Engineer: The target is a cupin domain-containing protein from Micromonosporaceae: MENRVDQIGTAIIFEDEHIRVWLLDLPPHGASEWHDHHNPYRYVVTRPGLVATEYEDGHRELQDDLVSDTRFQSADARHRLVNLSNSTYQNVVIEFLRVR

The starting antibody Fv is: VH: QVQLQQPGAELVRPGASVKLSCKASGYTFTDYLMNWFKQRPDQGLEWIGRIFPEGGYTHYNQKFKDKAILTVDRSSSTAYMQLSSLTSEDSAVYYCTRRDVPDDLLGGLKYWGQGTSVTVSS VL: DVVMTQTPLSLPVSLGDQASISCRSSQTFFNSVYDLRLHWYLQKPGQSPKLLIYKASNRASGVPDRFSGSGSGTDFTLKISRVEAEDLGVYFCSQRIQNTYTFGGGTKLEIK

Co-folded model of the target and the binder:
Amino acid sequence: MENRVDQIGTAIIFEDEHIRVWLLDLPPHGASEWHDHHNPYRYVVTRPGLVATEYEDGHRELQDDLVSDTRFQSADARHRLVNLSNSTYQNVVIEFLRVR
Amino acid sequence: QVQLQQPGAELVRPGASVKLSCKASGYTFTDYLMNWFKQRPDQGLEWIGRIFPEGGYTHYNQKFKDKAILTVDRSSSTAYMQLSSLTSEDSAVYYCTRRDVPDDLLGGLKYWGQGTSVTVSS
Amino acid sequence: DVVMTQTPLSLPVSLGDQASISCRSSQTFFNSVYDLRLHWYLQKPGQSPKLLIYKASNRASGVPDRFSGSGSGTDFTLKISRVEAEDLGVYFCSQRIQNTYTFGGGTKLEIK
Repeated sequence: MENRVDQIGTAIIFEDEHIRVWLLDLPPHGASEWHDHHNPYRYVVTRPGLVATEYEDGHRELQDDLVSDTRFQSADARHRLVNLSNSTYQNVVIEFLRVR
Repeated sequence: QVQLQQPGAELVRPGASVKLSCKASGYTFTDYLMNWFKQRPDQGLEWIGRIFPEGGYTHYNQKFKDKAILTVDRSSSTAYMQLSSLTSEDSAVYYCTRRDVPDDLLGGLKYWGQGTSVTVSS
Repeated sequence: DVVMTQTPLSLPVSLGDQASISCRSSQTFFNSVYDLRLHWYLQKPGQSPKLLIYKASNRASGVPDRFSGSGSGTDFTLKISRVEAEDLGVYFCSQRIQNTYTFGGGTKLEIK
């Protein structure tokens, strides 16, 4: 339990003591795994798409993500991302690890 | 040709509701967001919100979350906006719009309906 | 909230004049992607807005080369080298920021 790393993105592309960087790549109508964010993060859109964030309580948030769109977010409730588009959606997530 | 058809005018009473329509043609309706804007003569355009017709997902400007409800009817390729509890502040022209594809316009709004003029008479 | 301020509010001209319309964003980021999301629209009398310039300086399809856009950061300018009757109307700038759209208040280009 203590060492569970949620699958925030598709793959980790970089990690050091300060940050963990994920690639999130969602095929058309694909969905991420359900995950929590235990650390603050910023994402940057690299391929555009219509994306829904789906929360466990059933509410849904739509984003119209264009290339270079970016958002900072503190820790967040358990959710997943769904690509509503007919083309691949992609972003990069920068997770800020605890300073030691 | 992409077309967005809106009725020209609506005359409504204070306190009533109105449901504005935007009939889309010339493209696959369920593939694109529909955005809605309000224009008053002494103010610029205000973004109200958007809807994705496949699934009915919405995102509202916080200013309008208690004023506007966006819906679609996929069988008729028509987007709707219901405005409630109308006052004189709601008298405006309302537009439906769609952005271009590909995304190299970075959110530029290429396709506009002709607008519906809503008049709330006292 | 980001505010787009246009000046002047009204710009009377004679046909053939050069016209210049200013748009200022309250966003303060220098060298930002928001320059690529700065657009200009023309709304002719009785019509809906039409996209004129996108990404600050690119003419939309069918827009004559007498229109040009420039600027970066917080200050943007639309110029018309020789005003024609078909250019009369209200000009709006806009930026798309944080998944939302913000429009300026408009500049009315009209005959003296």

How does it sit?

Analyst: Structures and binding outcomes here are computer predictions, not measurements. Numbering is sequential along the target, heavy chain (HC) and light chain (LC).

HC L33, F52 and Y57 cover a hydrophobic patch formed by target L50, A52, L62 and L84, with HC R50 and H59 also against target L62. Nearby, HC R99 and LC R96 form salt bridges with target D64, and LC R37 and R96 with target D69.

Engineer: Should HC F52N with G55S go into affinity maturation?

Analyst: No, it is predicted to undermine binding severely. HC F52 rested on target L50 and L84, and the HC G55 backbone hydrogen-bonded to target R60. The variant cannot be placed reliably. Asparagine plausibly suits those leucines poorly, but neither replacement is isolated.

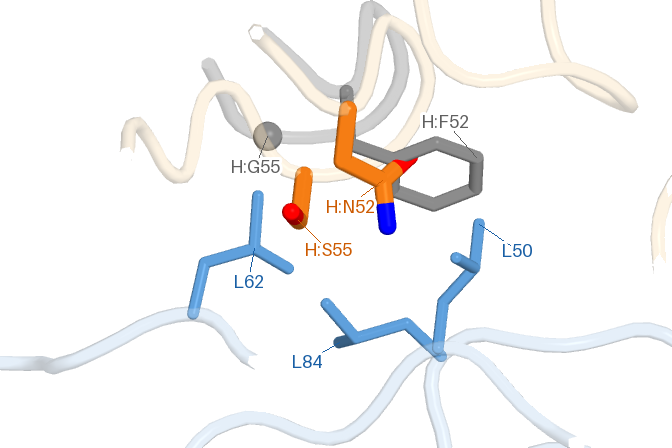
HC F52N and G55S overlaid on the earlier pose, with old side chains gray, new ones orange and target L50, L62 and L84 blue. Here and below, any dashes link polar atoms that lie close in one sampled model; some don't hold up in repeat predictions, and the text doesn't count them.

Engineer: Is binding enhanced by HC G55Q with D103V?

Analyst: No, predicted binding is diminished. HC Q55 loses the backbone bond to target R60 and only grazes L84. HC 103 moves from target L66 to P48, while HC L105 reaches target V67. These nonpolar contacts apparently fail to compensate.

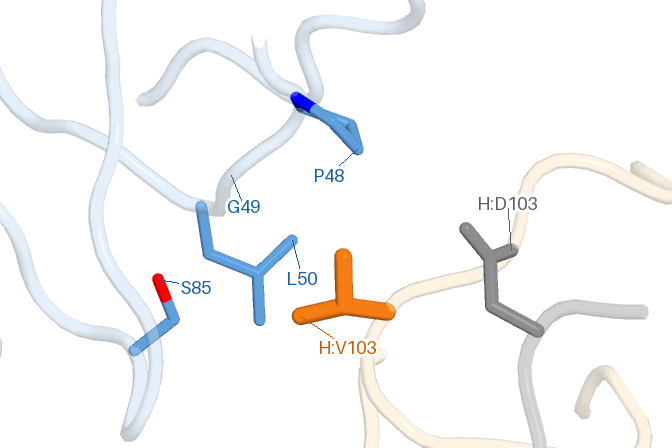
HC D103V near target P48 and L50, with the old binder overlaid on the new pose.

Engineer: After HC D103E and L105I, does the binder attach better?

Analyst: No, it is expected to attach about as before. HC 103 leaves target L66 and skims S87, and HC Y57 loses its bond to target R60. HC 105, previously unengaged, meets target P48, perhaps offsetting those losses. The starting design stays.

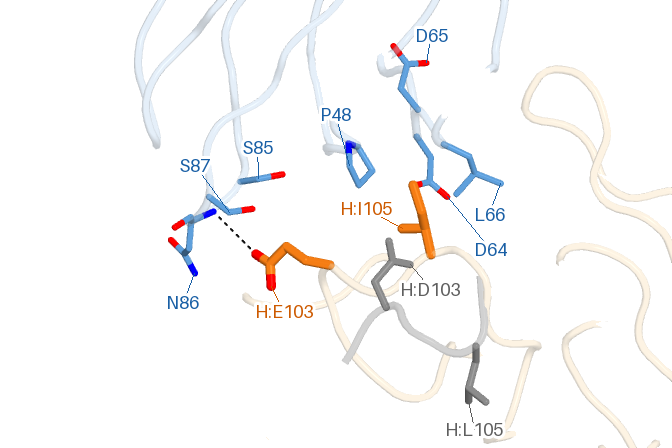
HC L105I and D103E near target P48, L66 and S87, with the old binder overlaid on the new pose.

Engineer: Does HC L33H with LC N99T outperform the running best?

Analyst: No, it is predicted to underperform by far. HC L33 touched target L50 and D64, while LC N99 lay against target Q63 and D64, bonding to the latter's backbone. No dependable pose emerges. Histidine may be too polar, or threonine too short.

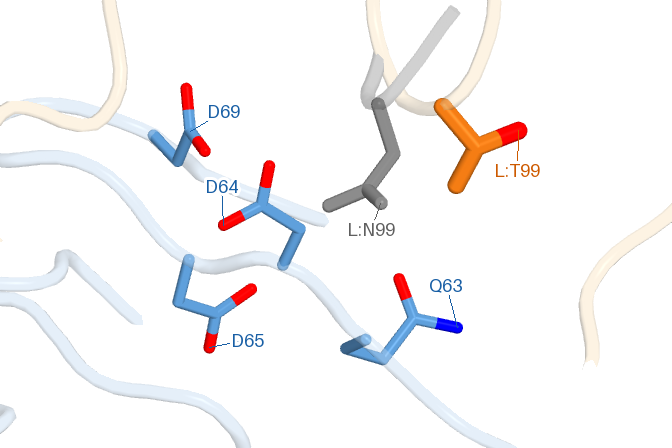
LC N99T overlaid on the earlier pose, near target Q63, D64 and D65.

Engineer: Do HC R50H, T58W and R99N weaken the interaction?

Analyst: Yes, the modelled interaction weakens. HC 50 keeps target L62 but leaves D64, and HC 99 loses its salt bridge there. LC R96 and N99 also lose some contact with target D64. HC W58 gains a backbone bond to target L62, and HC D103 and L105 reach target N86 and D64, but losing positive charge around that aspartate probably matters more.

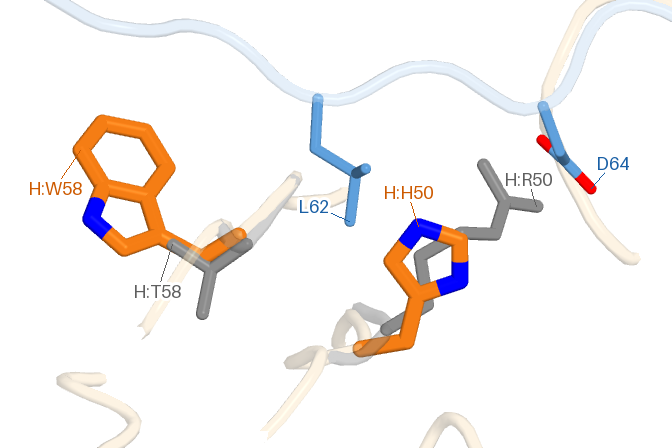
HC T58W and R50H beside target L62 and D64.

Engineer: Would one anticipate weaker binding from HC F52L with LC R37V?

Analyst: Yes, weaker binding is predicted. HC L52 keeps target L50 but misses L84. LC 37 trades a salt bridge to target D69 and a bond to the V67 backbone for a glancing touch on L66. HC Y57 also loses its bond to target R60. Both shorter side chains may contribute.

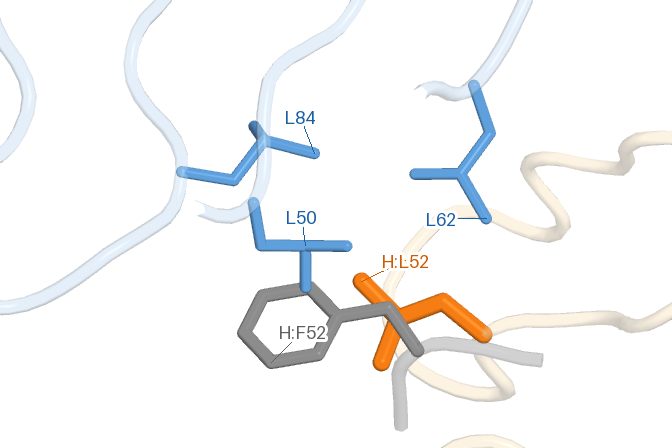
HC F52L beside target L50, L62 and L84.

Engineer: Should HC Y57R with G107Y be carried forward?

Analyst: No, it is expected to undermine binding greatly. HC Y57 spanned target A52, R60, L62 and L84, whereas HC G107 only brushed target L66. The new arrangement is uncertain. Arginine may be repelled by target R60, or tyrosine may crowd the loop.

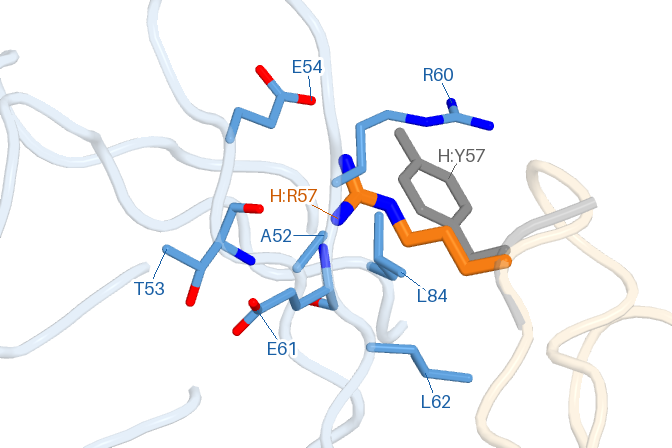
HC Y57R overlaid on the earlier pose, near target A52, R60, L62 and L84.

Engineer: Is binding enhanced by HC R50S and G55Y with LC N99Y?

Analyst: No, computed binding is sharply diminished, with no trustworthy pose. The original residues engaged target R60, L62, Q63 and D64. Serine removes charge near target D64, and the tyrosines may not fit, but these effects cannot be separated.

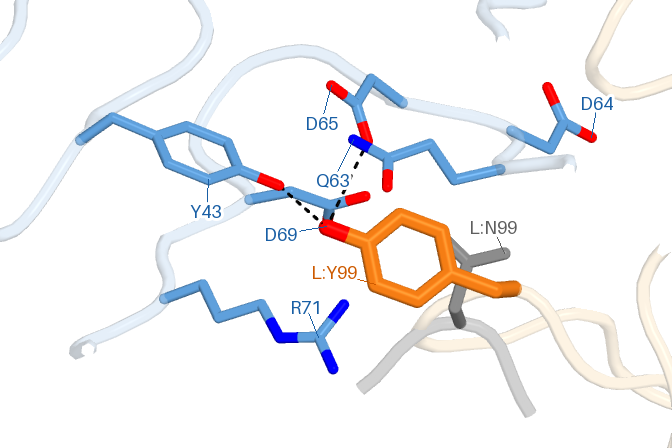
LC N99Y near target Q63, D64 and D65.

Engineer: After HC P102D and LC Q98N, does the binder attach better?

Analyst: Yes, it is predicted to attach better, and this design becomes the running best. Neither position holds a stable target contact before or after, so contacts do not explain the gain.

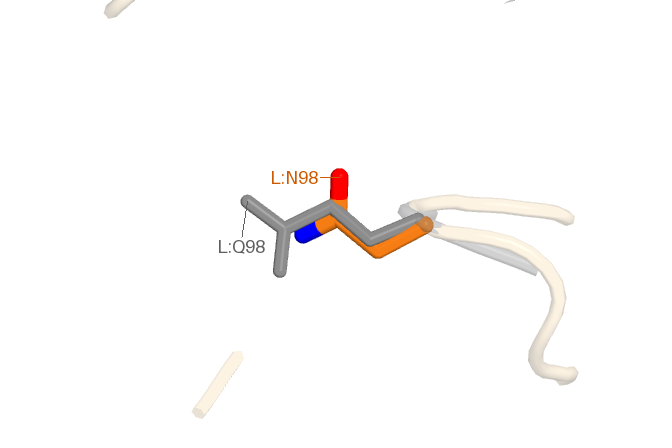
LC Q98N, with no target residue close enough to draw.

Engineer: Does HC L33E with F52I outperform the running best?

Analyst: No, its predicted binding falls far short, and its placement is unresolved. Both original residues covered target L50. Glutamate would put negative charge beside target D64, while isoleucine may lack the ring's reach to target L84.

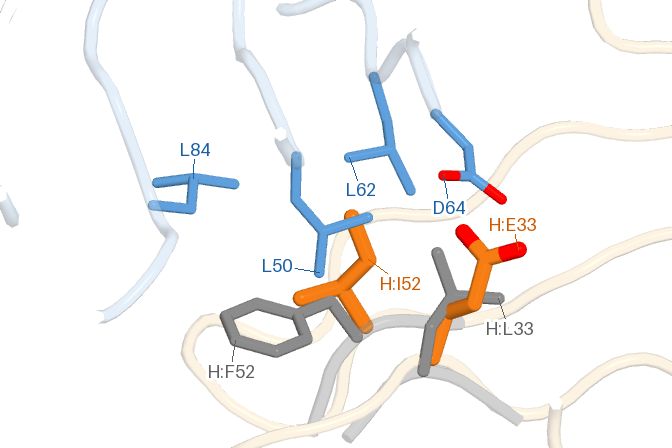
HC F52I and L33E overlaid on the earlier pose, near target L50, D64 and L84.

Engineer: Do HC F52Y and E54D with LC F29L weaken the interaction?

Analyst: No, the modelled interaction tightens, and all three are kept. HC Y52 retains target L50 and L84 and adds L62, consistent with an aromatic ring suiting this patch. HC 54 and LC 29 have no lasting target contact in either form. Elsewhere, LC N98 gains hydrogen bonds to target D69 and T70, while HC Y57 loses one to target E54. No single replacement can take the credit.

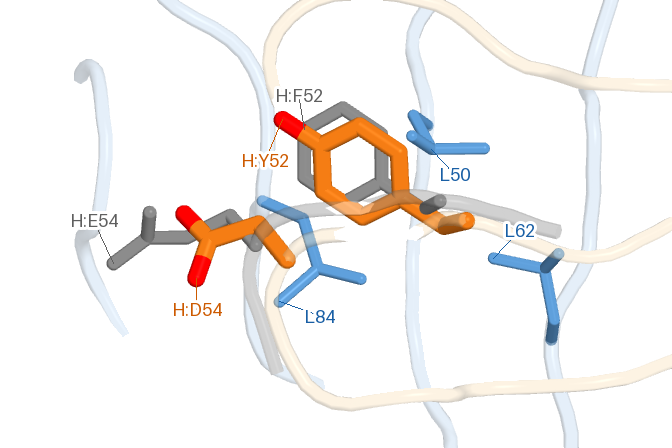
HC F52Y and E54D with target L50, L62 and L84.

Engineer: Would one anticipate weaker binding from HC Y57W and R99L with LC R96A?

Analyst: Yes, far weaker binding is predicted, without a credible pose. Both arginines formed salt bridges with target D64, which leucine and alanine cannot do. Tryptophan may also fit poorly where HC Y57 bonded to target R60.

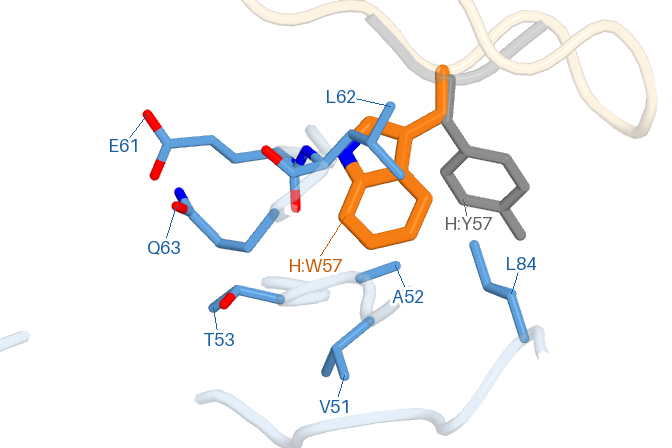
HC Y57W overlaid on the earlier pose, near target A52, L62 and L84.

Engineer: Should LC V33L with R96K go into affinity maturation?

Analyst: Yes, the pair is predicted to boost binding and joins the running best. LC K96 keeps the salt bridge and backbone bond to target D64 and the contact with L66. It gives up target D69 and nestles against D64, suggesting that lysine fits this aspartate well. LC 33 makes no persistent contact either way. HC Y57 regains its bond to target E54, while HC Y52 leaves target L62.

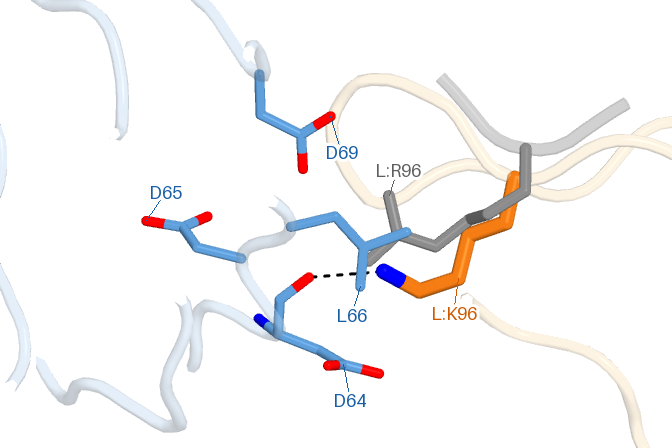
LC R96K beside target D64, L66 and D69.

Engineer: Is binding enhanced by HC H59W with LC K96R?

Analyst: No, predicted binding is greatly diminished. HC W59 lies against target E61 and L62 but loses histidine's bond to the L62 backbone. LC R96 recovers target D69 at the cost of packing against D64, and HC Y57 loses its bond to target E54. Earlier designs tolerated that arginine, so tryptophan is a suspect, though the reversal may contribute.

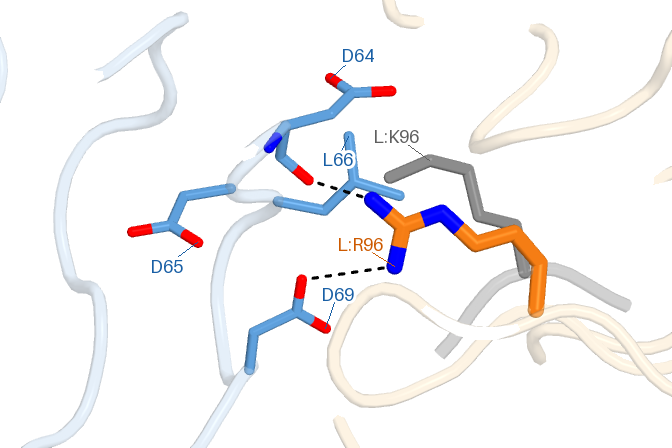
LC K96R beside target D64, L66 and D69.

Engineer: After LC Y34G and T100L, does the binder attach better?

Analyst: Yes, it is expected to attach better, and both are kept. Neither position steadily touches the target before or after. However, LC S32 gains hydrogen bonds to target S68, while LC R37 releases target V67 and D69, and HC Y57 loses its bond to target E54. Glycine may let the loop settle differently.

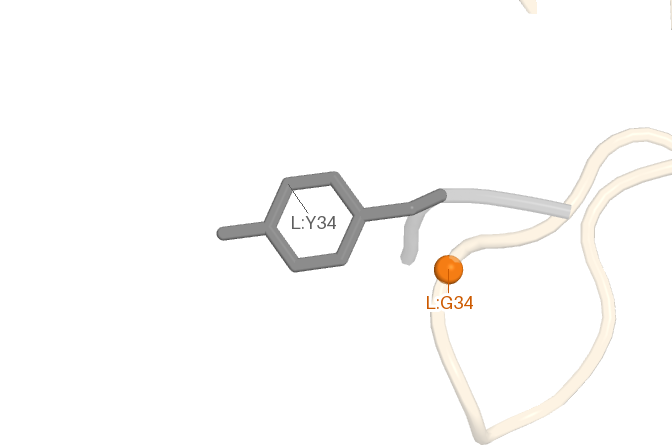
LC Y34G, with no target residue near enough to show.

Engineer: Which design is best overall?

Analyst: The one carrying HC F52Y, E54D and P102D with LC F29L, V33L, Y34G, R96K, Q98N and T100L. It has a confidently modelled interface and is predicted to bind far better than the start: VH: QVQLQQPGAELVRPGASVKLSCKASGYTFTDYLMNWFKQRPDQGLEWIGRIYPDGGYTHYNQKFKDKAILTVDRSSSTAYMQLSSLTSEDSAVYYCTRRDVDDDLLGGLKYWGQGTSVTVSS VL: DVVMTQTPLSLPVSLGDQASISCRSSQTLFNSLGDLRLHWYLQKPGQSPKLLIYKASNRASGVPDRFSGSGSGTDFTLKISRVEAEDLGVYFCSQKINNLYTFGGGTKLEIK

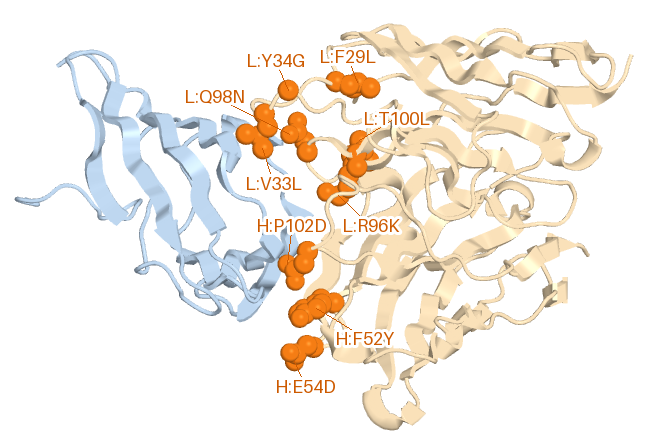
The final complex, with the target pale blue, the binder pale orange and side chains that differ from the start as orange spheres.

Engineer: What does this target want from a binder?

Analyst: The predictions favor nonpolar and aromatic cover over target L50, A52, L62 and L84, supplied by HC L33, Y52, Y57 and V101. Along target R60 and L62, they favor hydrogen bonds from HC H59 and the backbones of HC G55 and T58. Around target D64, they favor positive side chains at HC R50, HC R99 and LC K96. Small polar residues, LC S32, N98 and N99, bond along the target stretch from D64 to T70, with LC L33 against target V67.

Replacements came in groups, so individual preferences remain inferences. Still, the predictions argue against stripping positive charge from around target D64, losing the ring at HC 52, making HC 33 polar, or enlarging HC 55, 57 or 59. They favor conservative replacements at the core contacts, with more freedom in the surrounding loops.